The target is a methyltransferase type 11 domain-containing protein from Alphaproteobacteria.

Target sequence: MDATNTPNPADDSAPAAAVCEVLHVGCGPARKAHMPAAFHGDDWREVRCDIDETAEPDIVANMMDLGVIADGRFDAVYSSHNIEHVFAHEVPVVLREFARVLKDDGVLVITCPDVQSLGAALAAGHLVEPLYQSAAGPISAVDILWGHRASIAAGKVYMAHKCGFTGQVLVDTLVQSGFARAACAQQAGAFALWAVATKAEASPEQLEALRRRYLPC

Starting minibinder: MRKKFFPKLTEKEVEALEKAIDYLMENGEMTPHELAQMFSNGMTDATFEQLAEYFKAQYGVDLYELAKQ

Modelled complex:
Amino acid sequence: MDATNTPNPADDSAPAAAVCEVLHVGCGPARKAHMPAAFHGDDWREVRCDIDETAEPDIVANMMDLGVIADGRFDAVYSSHNIEHVFAHEVPVVLREFARVLKDDGVLVITCPDVQSLGAALAAGHLVEPLYQSAAGPISAVDILWGHRASIAAGKVYMAHKCGFTGQVLVDTLVQSGFARAACAQQAGAFALWAVATKAEASPEQLEALRRRYLPC
Amino acid sequence: MRKKFFPKLTEKEVEALEKAIDYLMENGEMTPHELAQMFSNGMTDATFEQLAEYFKAQYGVDLYELAKQ
Repeated sequence: MDATNTPNPADDSAPAAAVCEVLHVGCGPARKAHMPAAFHGDDWREVRCDIDETAEPDIVANMMDLGVIADGRFDAVYSSHNIEHVFAHEVPVVLREFARVLKDDGVLVITCPDVQSLGAALAAGHLVEPLYQSAAGPISAVDILWGHRASIAAGKVYMAHKCGFTGQVLVDTLVQSGFARAACAQQAGAFALWAVATKAEASPEQLEALRRRYLPC
Repeated sequence: MRKKFFPKLTEKEVEALEKAIDYLMENGEMTPHELAQMFSNGMTDATFEQLAEYFKAQYGVDLYELAKQ
């Protein structure tokens, strides 16, 4: 059974029902269909943001300065593998911009590499040994820590990682950077963190519901 | 997905890749996590042969057949 969240708000009401908007920061080639399933329905509209105008985003901007976007504009922000590309001291600047552009009841969904998941390999001295195969070849701990070597060697130096996270560091950083609550998920062998964060207070039960709704894990 | 992100693929090959990804995600056979990892790990620089081998092995999807359509 397909678990997609693609509801059709068809009814005889005119005009069409209001839609929620999600800001997709650092969108690159990805589209709405490539985001978590919670965003797939016709009740969500993706607004694409990227610093690279060749990605043809709706908004060309640096995630550290979303000044072209009004306070409280979006129902959600989605960011996939972008936060590790700024320096650690810049992370709070990015996250405060994400919080600023979110509505008071809005949510952030964010994913990045999980440094803690590499612990056993690194303790064994395995930095360049393959951990798994990807579509572009083998991936080693060094790729997860510092960015994909082959892409960087091909000239994509912006793919280099400038900071890293564990689940606790990500949650602490979110809570220190404009969010009231955050829940983080880790998958064994996945080498990535997923988090959902809210500007409003949330009970443990509410956070779990948000995690189940928005995170793929 | 725009061909400019995939310098080693033809337009038809990018269309085939996008159809496969969309199908697999709609059916729950590929997760957003797996796709995010692919993008962060250089999928945009892969050859069609690399992609076809990977999608066949991992998901049972034949990208060559999709590209013929």

All structures and outcomes described here are model predictions, not experimental measurements.

Q: With the starting binder as the parent sequence, what does Arg2Trp + Met25Gln do?

A: Predicted affinity falls sharply. In the parent, loop residue Arg2 forms a salt bridge with target Glu56, and Met25 in helix 1 rests against target His34. The mutant cannot be placed reliably. Losing the charge pair or the nonpolar packing could be responsible.

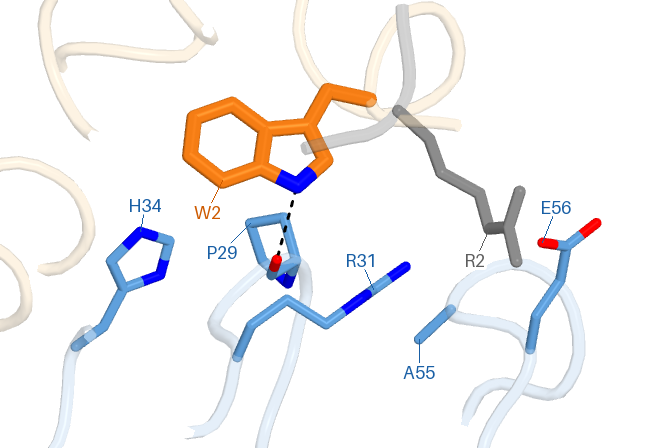
Arg2Trp near target His34 and Glu56, with the old side chain gray, the new one orange and target residues blue. Only one of the repeated predictions is pictured each time, with dashes for its possible hydrogen bonds; some don't hold up in repeat predictions, and the text doesn't count them.

Q: How does the binder respond to Ala46Val?

A: This mutation is predicted to be very damaging. Ala46, in the loop between helices 2 and 3, sits against target Ala136. No dependable complex emerges with valine, perhaps because its branched side chain needs more room.

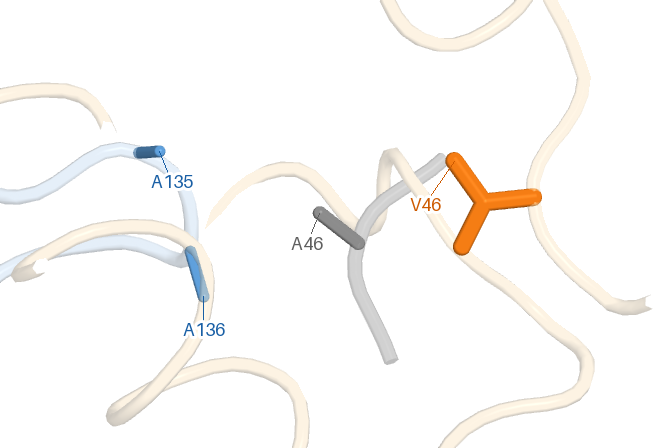
Ala46Val overlaid on the parent's pose, beside target Ala135 and Ala136.

Q: What follows from Asn41Asp in helix 2?

A: Predicted affinity rises, and this mutant becomes the parent sequence. Like asparagine, aspartate hydrogen-bonds to target Tyr132, touches target Ile139 and makes a backbone hydrogen bond to target His148. It adds packing against target Tyr132 and Ser134.

Elsewhere, binder Gln37 gains packing with target Tyr132 and binder Asp45 a hydrogen bond to target Ser151, while binder Phe39 and Met43 loosen from target Ala30 and Ala135, respectively. A closer fit around Tyr132 may explain the gain.

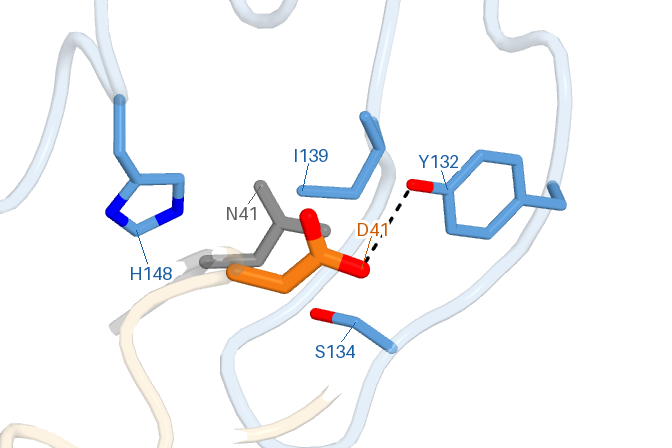
Asn41Asp among target Tyr132, Ser134, Ile139 and His148.

Q: How does Phe5Asn + Gln37Val compare with this parent?

A: Its predicted affinity is far lower, and its placement is uncertain. The parent's loop residue Phe5 covers target Gly28, Pro29 and Ala55, while Gln37 in helix 2 hydrogen-bonds to the target's Tyr132 and Ala190 backbone. Asparagine offers less nonpolar surface and valine's side chain cannot hydrogen-bond, so either could contribute.

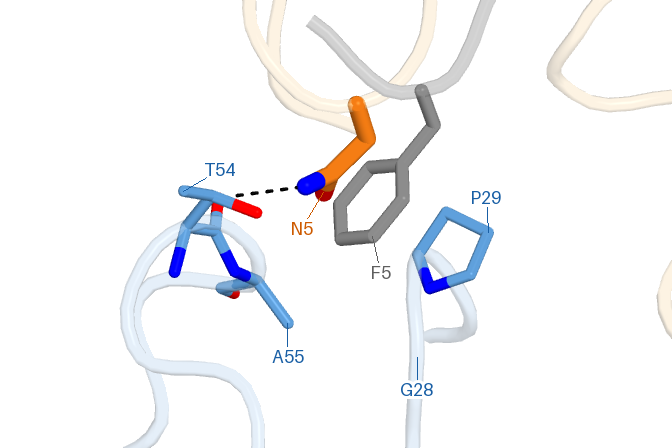
Phe5Asn beside target Gly28, Pro29, Thr54 and Ala55.

Q: What about Gln37Phe alone?

A: It is predicted to be very harmful, leaving no clear binding arrangement. Phenylalanine cannot reproduce glutamine's hydrogen bonds to target Tyr132 and Ala190, which suggests that these matter, although the ring's bulk may also interfere.

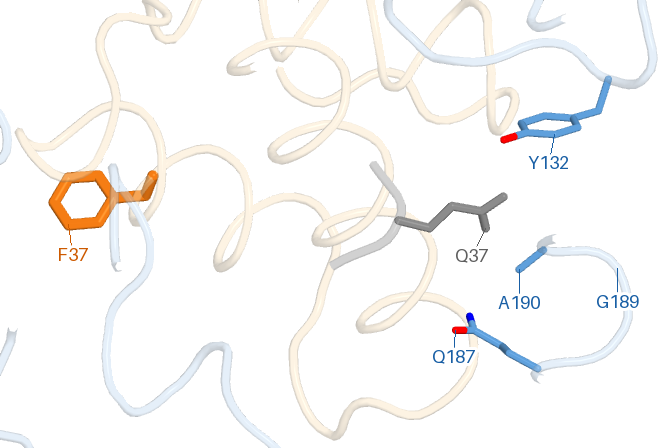
Gln37Phe superimposed on the parent's pose, near target Tyr132 and Ala190.

Q: What happens with Arg2Lys + Leu51Tyr?

A: Predicted affinity falls steeply. In the current parent, Arg2 has no steady target contact, and Leu51 in helix 3 only grazes target Ala135. The mutant has no reliable pose, and these sparse contacts do not explain the loss.

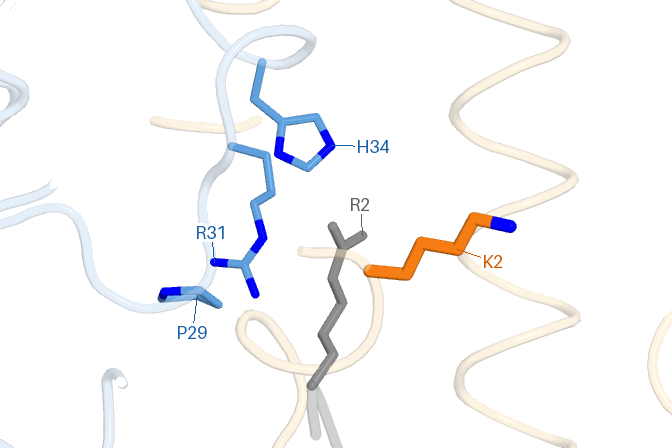
Arg2Lys laid onto the parent's pose, near target Pro29, Arg31 and His34.

Q: How does Asp41His + Gln50Ser fare?

A: The pair is predicted to be severely damaging, and the complex is left undefined. A larger histidine may disrupt the fit of binder Asp41 against target Tyr132, Ser134 and Ile139. Gln50 in helix 3 only skims target Ala135, Ala136 and Gly137, but its replacement could matter too.

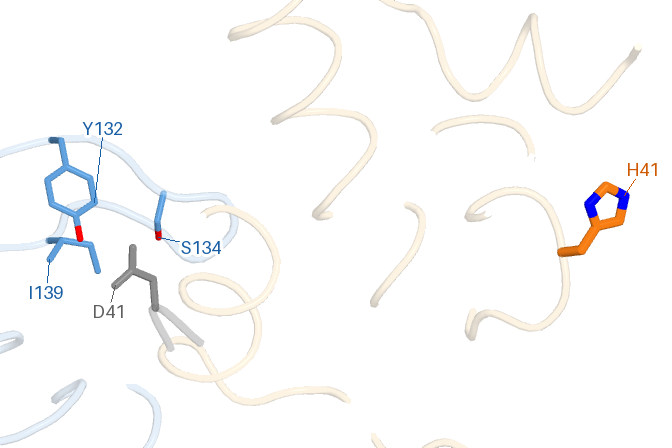
Asp41His overlaid on the parent's pose, among target Tyr132, Ser134 and Ile139.

Q: What does the loop mutation Met43Val do?

A: It is predicted to be tolerated, with no clear gain, so the parent sequence stays. Both side chains merely brush target Ala135 and Ala136, which may explain the tolerance. Binder Met1 and Met38 pick up contacts with target Pro29 and Ala135, respectively, without evident benefit.

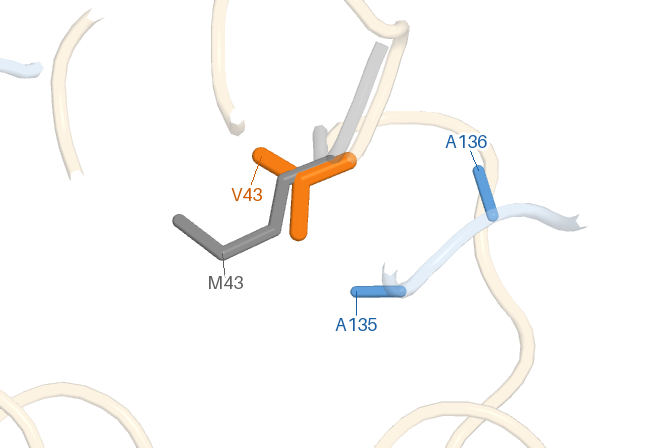
Met43Val beside target Ala135 and Ala136.

Q: And Ala46Leu, in the same loop?

A: Predicted affinity is lower. Leucine reaches target Ala135 as well as Ala136, and binder His33 gains a hydrogen bond to the target's Ala190 backbone. However, binder Asp45 loses its hydrogen bond to target Ser151. Together with the valine result, this suggests that extra bulk here disturbs the loop.

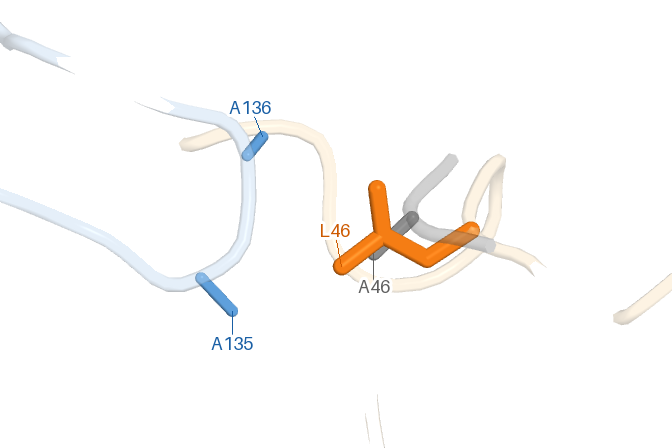
Ala46Leu next to target Ala135 and Ala136.

Q: What is the effect of Gln50Ala?

A: Predicted affinity is much lower, and the mutant cannot be positioned with confidence. The light contact of binder Gln50 with target Ala135, Ala136 and Gly137 does not account for so large an effect.

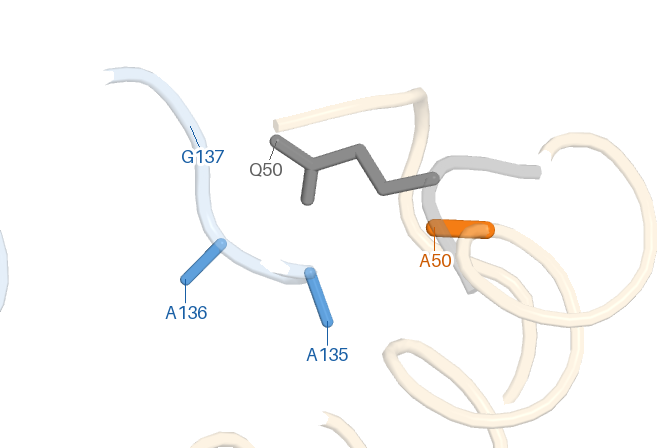
Gln50Ala superimposed on the parent's pose, near target Ala135, Ala136 and Gly137.

Q: What comes of Ala36Pro + Gln37Glu in helix 2?

A: The combination is predicted to be very harmful. Binder position 36 stays in faint contact around target Ser80, but Glu37 loses glutamine's hydrogen bonds to target Tyr132 and Ala190. Binder Pro32 also trades target Met35 for His40. The lost bonds may be the cause, or proline may strain the helix.

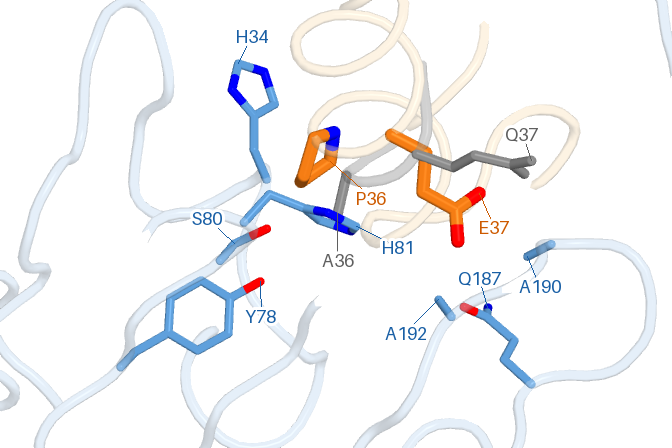
Ala36Pro + Gln37Glu near target Ser80, His81, Gln187 and Ala190.

Q: How does Met25Leu + Gln50Gly compare with the parent?

A: Predicted affinity is about the same, and neither mutation is kept. Leucine preserves methionine's packing against target His34, and glycine still lightly touches target Ala135. The contacts leave unexplained why glycine is accepted in this pair when alanine alone is so costly.

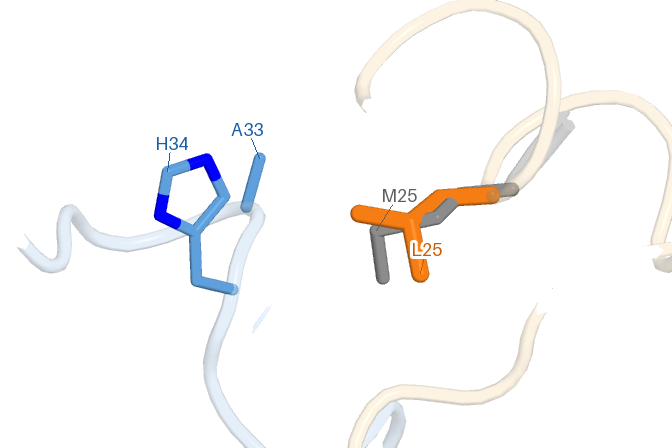
Met25Leu beside target Ala33 and His34.

Q: What does Thr44Tyr + Tyr54Thr do?

A: Predicted affinity falls a long way. Binder loop position 44 gives up its hydrogen bond to target Lys156 and lies against target Pro29 instead. In helix 3, the smaller Thr54 keeps contact with target Ala135 but loses Ser134. Either loss may outweigh a new backbone hydrogen bond from binder Asp41 to target Ser134.

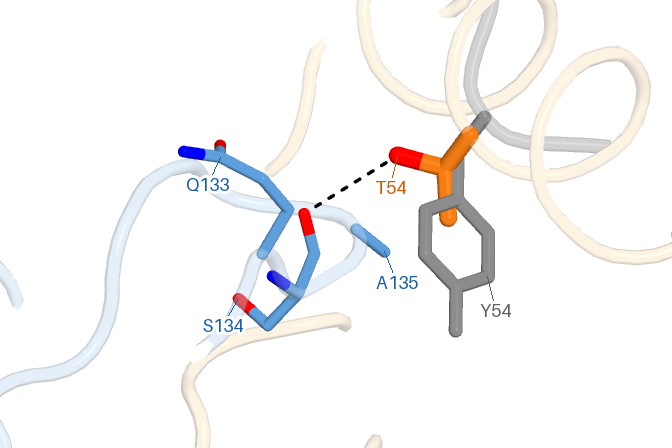
Tyr54Thr alongside target Gln133, Ser134 and Ala135.

Q: What results from Phe5Tyr + Pro32Arg?

A: This pair is predicted to be highly damaging, with no trustworthy pose. Pro32 in helix 2 normally nestles against target Met35 and Pro36, a nonpolar patch that may suit arginine poorly. Tyrosine also adds a hydroxyl where binder Phe5 meets target Gly28, Pro29 and Ala55, so the cause remains open.

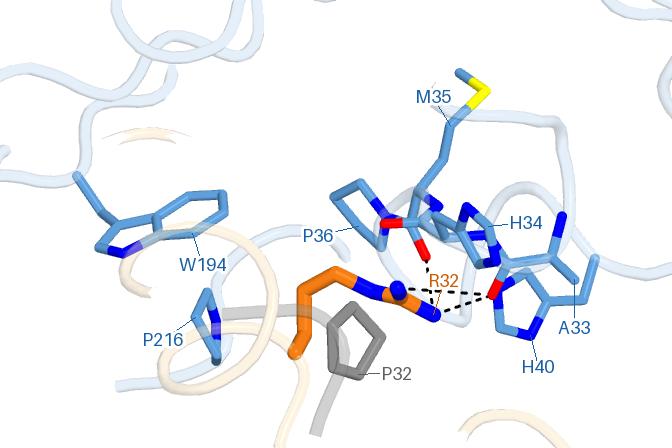
Pro32Arg near target Met35, Pro36, His40 and Trp194.

Q: How does Phe5Met + Met43Ile fare?

A: It is predicted to be harmless but brings no clear advantage, so the parent sequence is retained. Binder Met5 keeps the contacts with target Gly28, Pro29 and Ala55 and adds Thr54, while binder Ile43 settles against target Ala135. Position 5 may need nonpolar surface more than an aromatic ring.

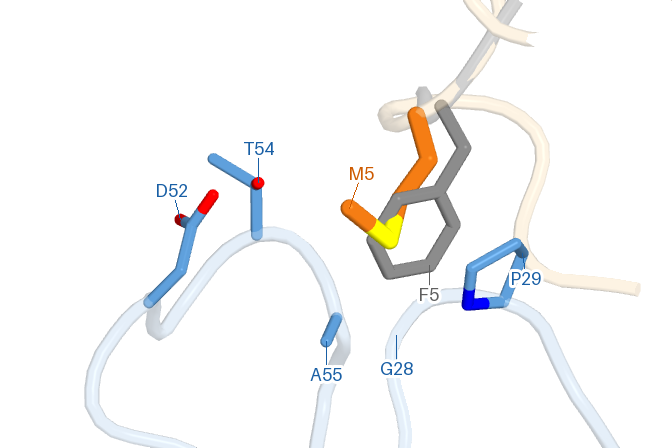
Phe5Met among target Gly28, Pro29, Thr54 and Ala55.

Q: What happens with His33Ile + Thr44Glu?

A: The pair is predicted to be advantageous, and both mutations are kept. In helix 2, Ile33 retains histidine's contacts with target Gln187 and Trp194 and extends to Pro216 and Cys217, a largely nonpolar surface. Binder Glu44 replaces threonine's hydrogen bond to target Lys156 with a salt bridge and also meets target Pro29. Binder Met1 and Pro32 gain contacts with target Pro29 and Pro216, respectively. Both broader packing and charge pairing could help, but neither mutation is tested alone.

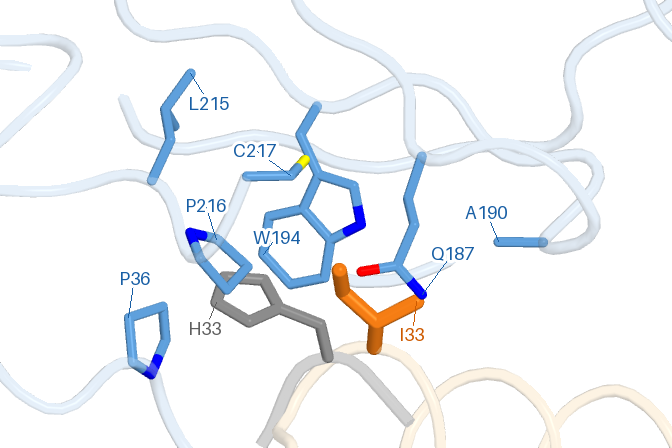
His33Ile among target Gln187, Trp194, Pro216 and Cys217.

The best design overall carries Asn41Asp + His33Ile + Thr44Glu, and its predicted affinity is far higher than the starting binder's.

Final sequence: MRKKFFPKLTEKEVEALEKAIDYLMENGEMTPIELAQMFSDGMEDATFEQLAEYFKAQYGVDLYELAKQ

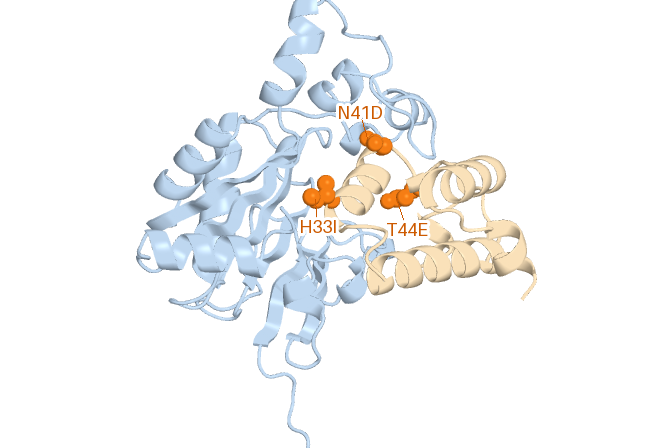
The final complex, with the target pale blue, the binder pale orange and the side chains from Asn41Asp + His33Ile + Thr44Glu as orange spheres.

For this target, the predictions favor an interface built around binder helix 2 and the following loop. At its polar center, they favor Gln37 and Asp41, both hydrogen-bonded to target Tyr132, with Asp41 the only gain traced to a single mutation. Nonpolar binder residues Pro32 and Ile33 appear to suit the target patch around Pro36, Trp194 and Pro216, while acidic Glu44 and Asp45 pair with target Lys156. Around these, the favored binder has a small Ala46, nonpolar side chains at positions 5 and 25, and Tyr54 against target Ser134 and Ala135. Position 43 accepts valine or isoleucine.

The predictions argue against enlarging binder Ala46, removing the hydrogen bonds of Gln37 or placing alanine at position 50. Paired mutants also cast doubt on Arg32, Pro36, His41, Tyr44 and Thr54, and on replacing Arg2 or Leu51. Even a binder residue with little visible contact is not necessarily free to change.